Side-chain replacements in a minibinder against a bacterial Pleckstrin homology domain protein

The target is a bacterial Pleckstrin homology domain-containing protein from Cytophagaceae. Its site is a largely hydrophobic helical surface, dotted with serines and bordered by loops and short stretches of strand.

Target sequence: MPEFNETQRFTQWWLWLILVGVWSSMVYSIMTAPPQTDSAVYVSFGIGILLPLLFWQMKLTTRITEEGIYVRFFPFHFKEKFFAWDTLSASYVRTYSPLMEYGGWGIKYSFKGNGLVYNTAGNVGLQLYFKEGDPVLIGTQKGEEIKQVLAALGQLNESVK

The binder has 77 residues and lays two helices against this surface.

Starting sequence: WIEEPDEPERKLAKELIKILIKFIKKPVKKYKKAQKKLKKAKSGEEIKEVFKEKKQLRQEQVNFFIYMYFILLKYFL

All structures here are computer models, and the effects on binding are predicted from them rather than measured. Each mutant is built on the current lead, initially the starting design, and compared with it. Replacements always refer to the binder.

The first mutant changes glutamate 3 to leucine and lysine 55 to histidine, a pair predicted to be neutral for binding. Leu3, in the binder's opening loop, only grazes target Gln141, while His55 gives up the lysine's marginal contact with target Asp38. Neither position appears to bear much load.

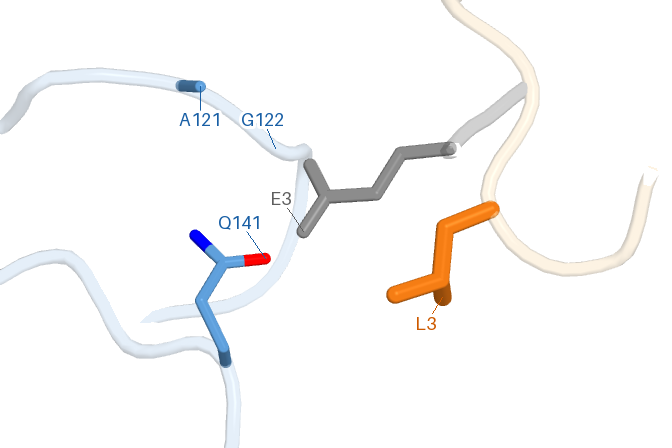
Glutamate 3 (gray) to leucine (orange), with target Ala121, Gly122 and Gln141 in blue. Each close-up shows one of several predicted models, with close polar atoms joined by dashes; the discussion ignores those that don't recur across predictions.

For phenylalanine 51 to tyrosine, the computed verdict is inconsequential. The phenylalanine, on the second helix, rests against target Pro34 and Pro35, whereas the tyrosine finds no stable partner. Aromatic rings often stack well on prolines, but this particular contact seems dispensable.

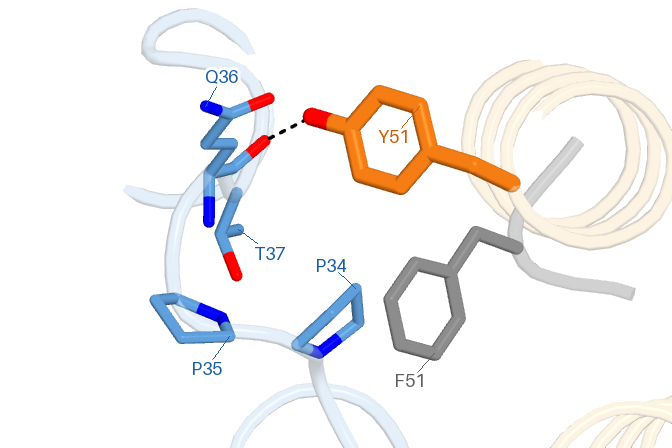
Phenylalanine 51 to tyrosine, beside target Pro34, Pro35, Gln36 and Thr37.

After changing phenylalanine 51 to tryptophan, the binder is expected to match the current lead in affinity. The larger ring retains target Pro34 but not Pro35, and binder Glu3 gains a hydrogen bond to the backbone of target Asn123. Extra aromatic surface here brings no evident advantage.

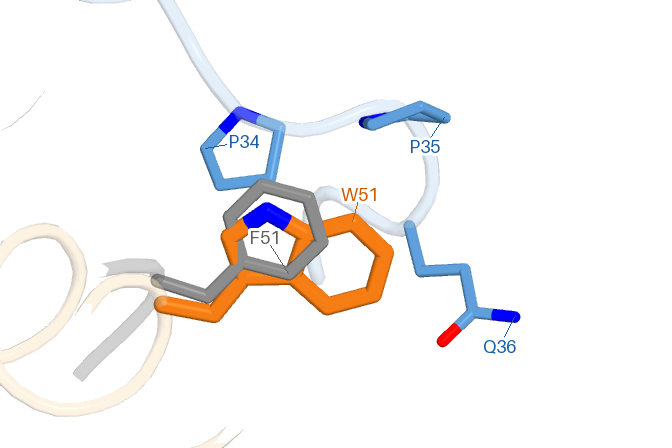
Phenylalanine 51 to tryptophan, beside target Pro34, Pro35 and Gln36.

As far as predicted binding goes, leucine 73 to isoleucine is neutral. Packing against target Leu51 dwindles to a light touch. Elsewhere, binder Gln61 gains contact with target Ser29 and binder Leu77 loses its backbone hydrogen bond with target Trp105, changes that may offset one another.

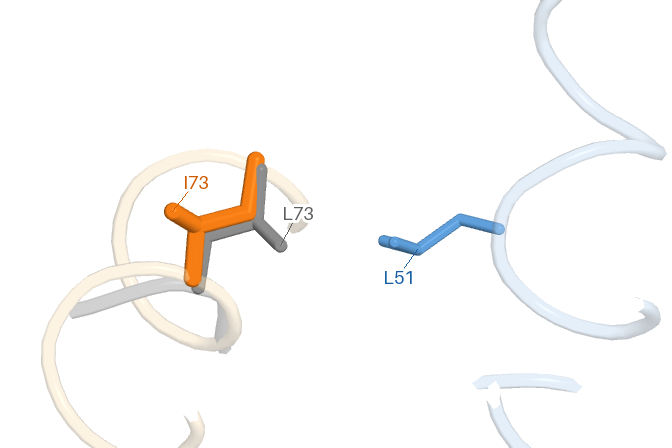
Leucine 73 to isoleucine, with target Leu51.

Modelling tyrosine 31 to phenylalanine together with leucine 73 to lysine returns no appreciable change. Lacking the hydroxyl, Phe31 loses hydrogen bonding to target Thr32 and shifts its packing from target Tyr28 and Thr32 to Ser29. Lys73 lets go of target Leu51. A new hydrogen bond from binder Lys54 to the target's Thr32 backbone may partly compensate.

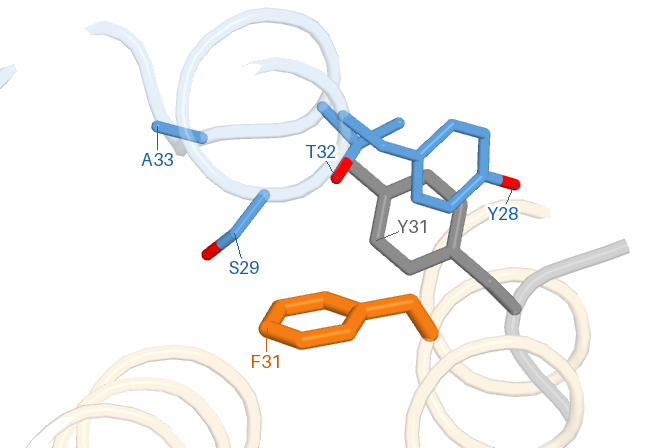
Tyrosine 31 to phenylalanine, with target Tyr28, Ser29, Thr32 and Ala33.

With glutamate 3 to aspartate, predicted affinity stays level with the current lead, still the starting design. The glutamate has no lasting contact, and the shorter acid merely brushes target Gln141, as leucine does. The position seems indifferent to whether it is acidic or hydrophobic.

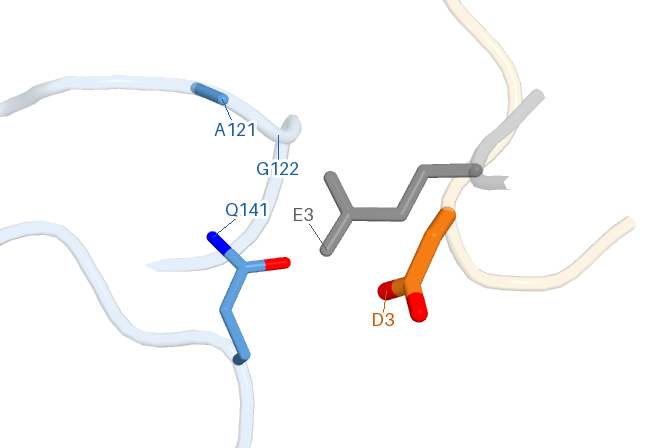
Glutamate 3 to aspartate, near target Ala121, Gly122 and Gln141.

In terms of modelled binding, arginine 58 to leucine is beneficial. The arginine, on the second helix, lies against target Ala33; the leucine settles instead on target Ser29 and Val41, and binder Gln61 also comes to rest on that serine. A compact hydrophobic side chain probably suits the surface around the valine better than a long, charged one. This mutant becomes the current lead.

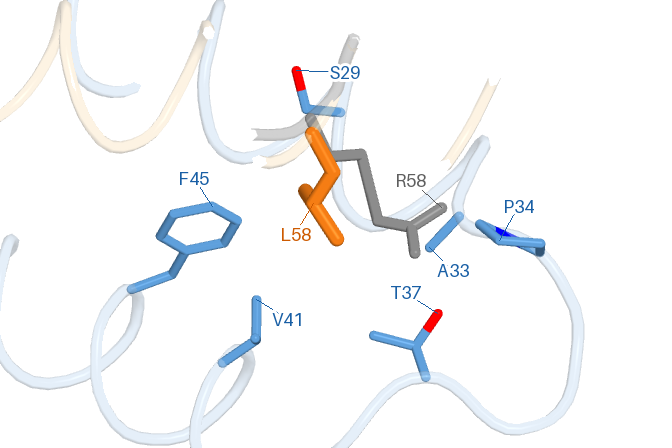
Arginine 58 to leucine, among target residues including Ser29, Ala33 and Val41.

For lysine 54 to phenylalanine combined with phenylalanine 65 to asparagine, the computed verdict is favorable. Phe54 keeps the lysine's contact with target Pro34 and extends to Ala33. Asn65 stays against target Val22 but trades packing on target Gly48 for a hydrogen bond to Ser44. Covering the nonpolar loop or partnering the serine hydroxyl could each help, and their shares cannot be separated. Both replacements are carried forward.

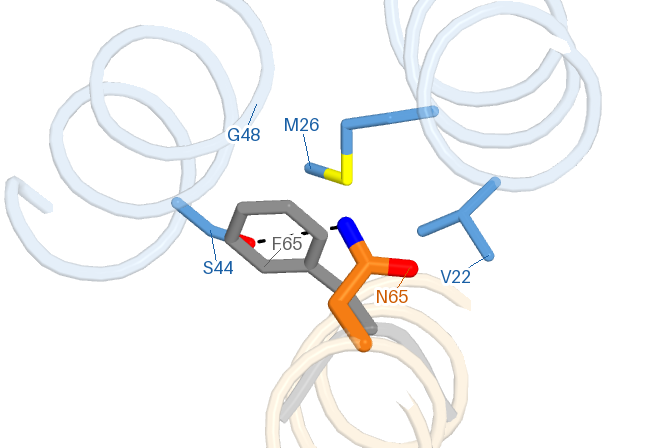
Phenylalanine 65 to asparagine, with target Val22, Met26, Ser44 and Gly48.

After tyrosine 31 to phenylalanine and lysine 55 to arginine, the binder is predicted to equal the current lead in affinity. Phe31 still lies on target Ser29 but loses the hydrogen bond to it, along with packing on target Tyr28 and Thr32. Arg55, like the lysine, only skims target Gln36. The tyrosine hydroxyl again looks optional.

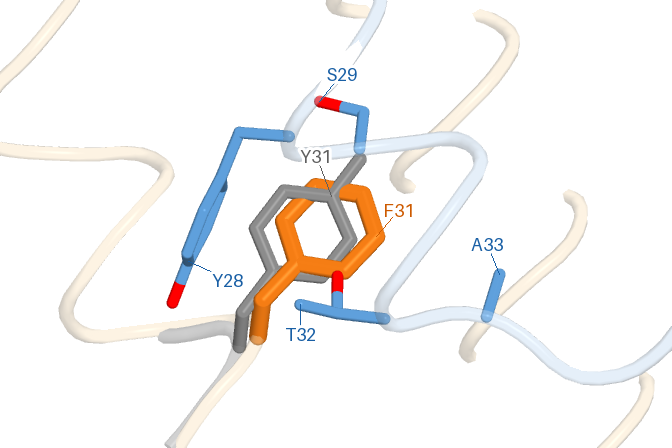
Tyrosine 31 to phenylalanine, beside target Tyr28, Ser29, Thr32 and Ala33.

Where predicted binding is concerned, leucine 72 to tryptophan is detrimental. The leucine nestles among target Leu15, Ile18 and Leu19. The tryptophan leaves Leu15 and spreads onto target Val22 and Leu51, while binder Asn65 and Tyr69 both lose their hold on that valine. The bulky ring probably crowds its neighbors on a patch that leucine already fits, and Leu72 is retained.

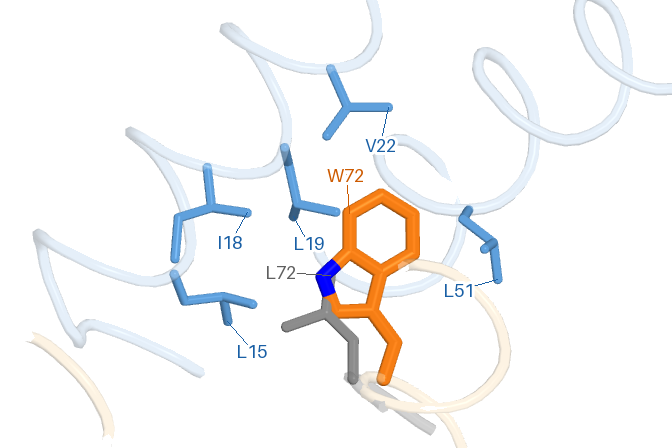
Leucine 72 to tryptophan, among target Leu15, Ile18, Leu19, Val22 and Leu51.

Modelling tryptophan 1 to alanine with alanine 13 to leucine gives an unfavorable verdict. Position 1 hardly reaches target Gln141 in either form. Leu13 keeps the alanine's contact with target Trp14 and adds target Trp13, which binder Ile17 now loses. A small residue may let the first helix sit better against these tryptophans, although the pair does not isolate that effect.

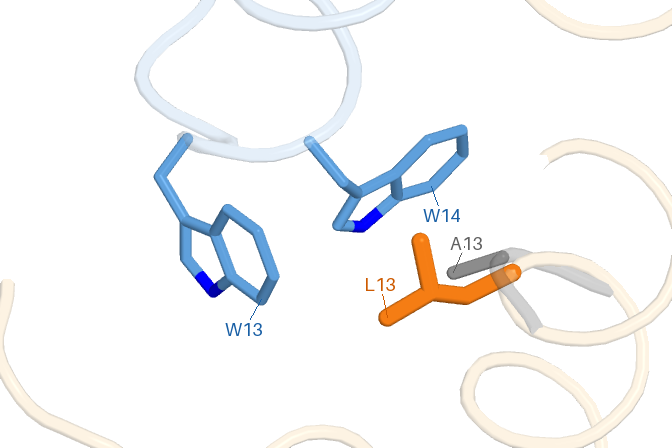
Alanine 13 to leucine, against target Trp13 and Trp14.

Following tryptophan 1 to aspartate, expected affinity is on a par with the current lead. Only a faint contact with target Gln141 disappears. Since the terminal tryptophan can go without cost, Leu13 is the likelier cause of the preceding loss.

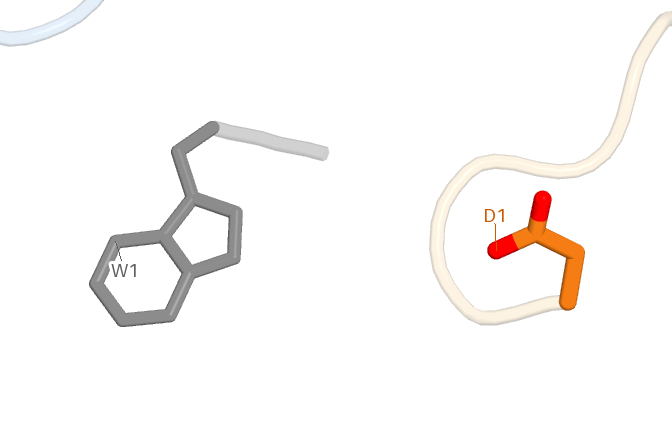
Tryptophan 1 to aspartate, with the old binder laid onto the new pose and no target residue close enough to draw.

For binding the target, leucine 12 to isoleucine is computed to be neutral. The isoleucine holds target Leu99 but releases target Trp14, while binder Val62 picks up target Ala40. This conservative change of shape appears to be tolerated, but it is not adopted.

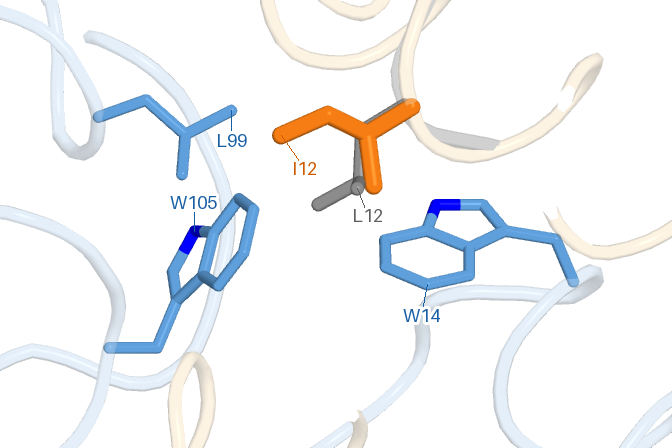
Leucine 12 to isoleucine, with target Trp14, Leu99 and Trp105.

For glutamate 9 to tryptophan together with phenylalanine 76 to valine, the predicted verdict is strongly detrimental. Trp9 still lies against target Trp14 and Trp105 and adds Gln12, but the glutamate's hydrogen bond to Trp14 is gone. Binder Phe76 fills a pocket of target Phe10, Gln12, Trp14, Leu15, Phe55 and Trp105, where valine no longer reaches Gln12, Trp14 or Leu15. Binder Tyr75 also loses its packing on target Trp105. An underfilled pocket and the missing bond may both contribute.

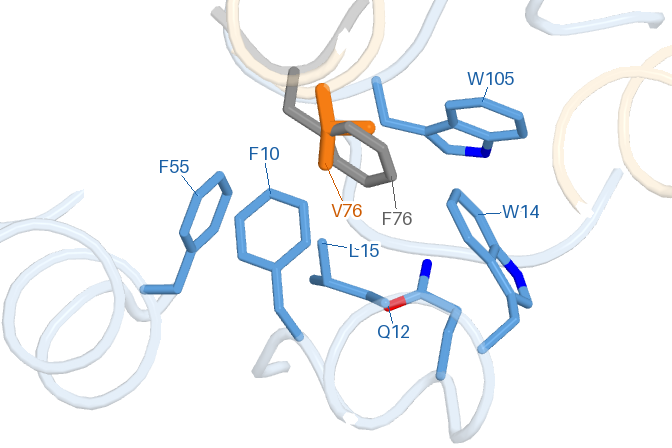
Phenylalanine 76 to valine, among target Phe10, Gln12, Trp14, Leu15, Phe55 and Trp105.

After proline 27 to serine, the binder is predicted to gain affinity over the current lead. The proline has no persistent contact and the serine only grazes target Ser29, so contacts do not explain the gain. Proline lacks the backbone amide hydrogen that helices use for hydrogen bonding, and removing it may let the first helix settle more regularly. Ser27 joins the current lead.

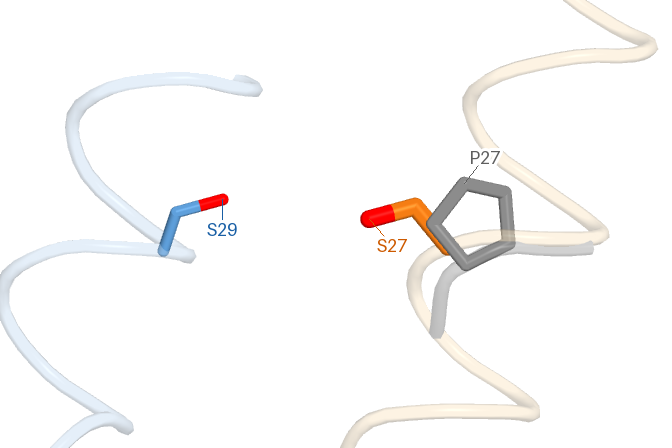
Proline 27 to serine, near target Ser29.

As far as modelled binding goes, glutamate 4 to serine with glutamate 9 to glutamine is detrimental. Ser4 loses only a slight touch on target Asn123. Gln9 keeps its packing on target Trp14 and Trp105, but hydrogen-bonds to target Gln12 and the Thr120 backbone in place of Trp14. Binder Asp6 also loses its bond to target Ser97. Both unfavorable mutants at position 9 lack the Trp14 bond, which suggests that it matters, though each carries a second replacement.

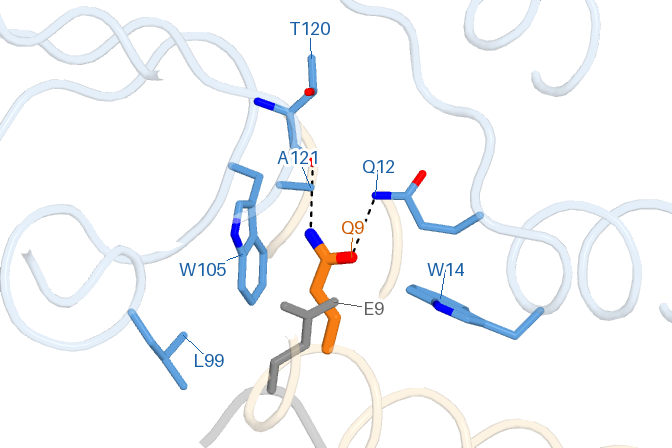
Glutamate 9 to glutamine, with target residues including Gln12, Trp14, Trp105 and Thr120.

Modelling tyrosine 31 to isoleucine with leucine 73 to valine shows no meaningful difference. Ile31 preserves packing on target Tyr28, Ser29 and Thr32 without the hydrogen bond to Ser29, and Val73, like the leucine, stays at the fringe of target Leu51. Position 31 apparently needs no aromatic ring.

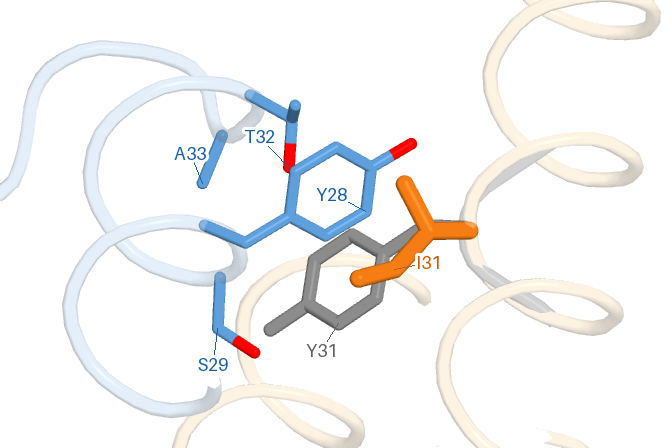
Tyrosine 31 to isoleucine, with target Tyr28, Ser29, Thr32 and Ala33.

The best design overall combines proline 27 to serine, lysine 54 to phenylalanine, arginine 58 to leucine and phenylalanine 65 to asparagine. It is predicted to bind far better than the starting design, and its interface is modelled with confidence.

Final sequence: WIEEPDEPERKLAKELIKILIKFIKKSVKKYKKAQKKLKKAKSGEEIKEVFKEFKQLLQEQVNFNIYMYFILLKYFL

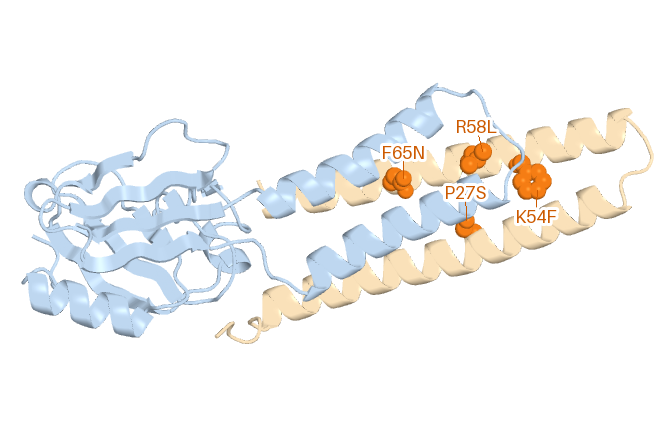
The final complex, with the target pale blue, the binder pale orange and side chains that differ from the start as orange spheres.

The predictions favor a binder that covers the target's hydrophobic helical face with well-fitted side chains: binder Leu16, Ile17, Leu20, Met68, Tyr69 and Leu72 line the stretch from target Leu15 to Val22. Around target Trp14 and Trp105, paired replacements point to a hydrogen-bonding glutamate at binder position 9, a small residue at 13 and a pocket-filling phenylalanine at 76, with binder Tyr75 and Leu77 adding backbone hydrogen bonds. Further along the site, the models prefer leucine at binder position 58 and, taken together, an aromatic ring at 54 and an asparagine at 65 facing target Ser44.

Binder positions 1, 3, 31, 51, 55 and 73 accept varied side chains without predicted gain. What the predictions disfavor is added bulk at 72 and probably 13, arginine at 58 and proline within the helix at 27; less certainly, they also argue against shrinking Phe76 or giving up Glu9.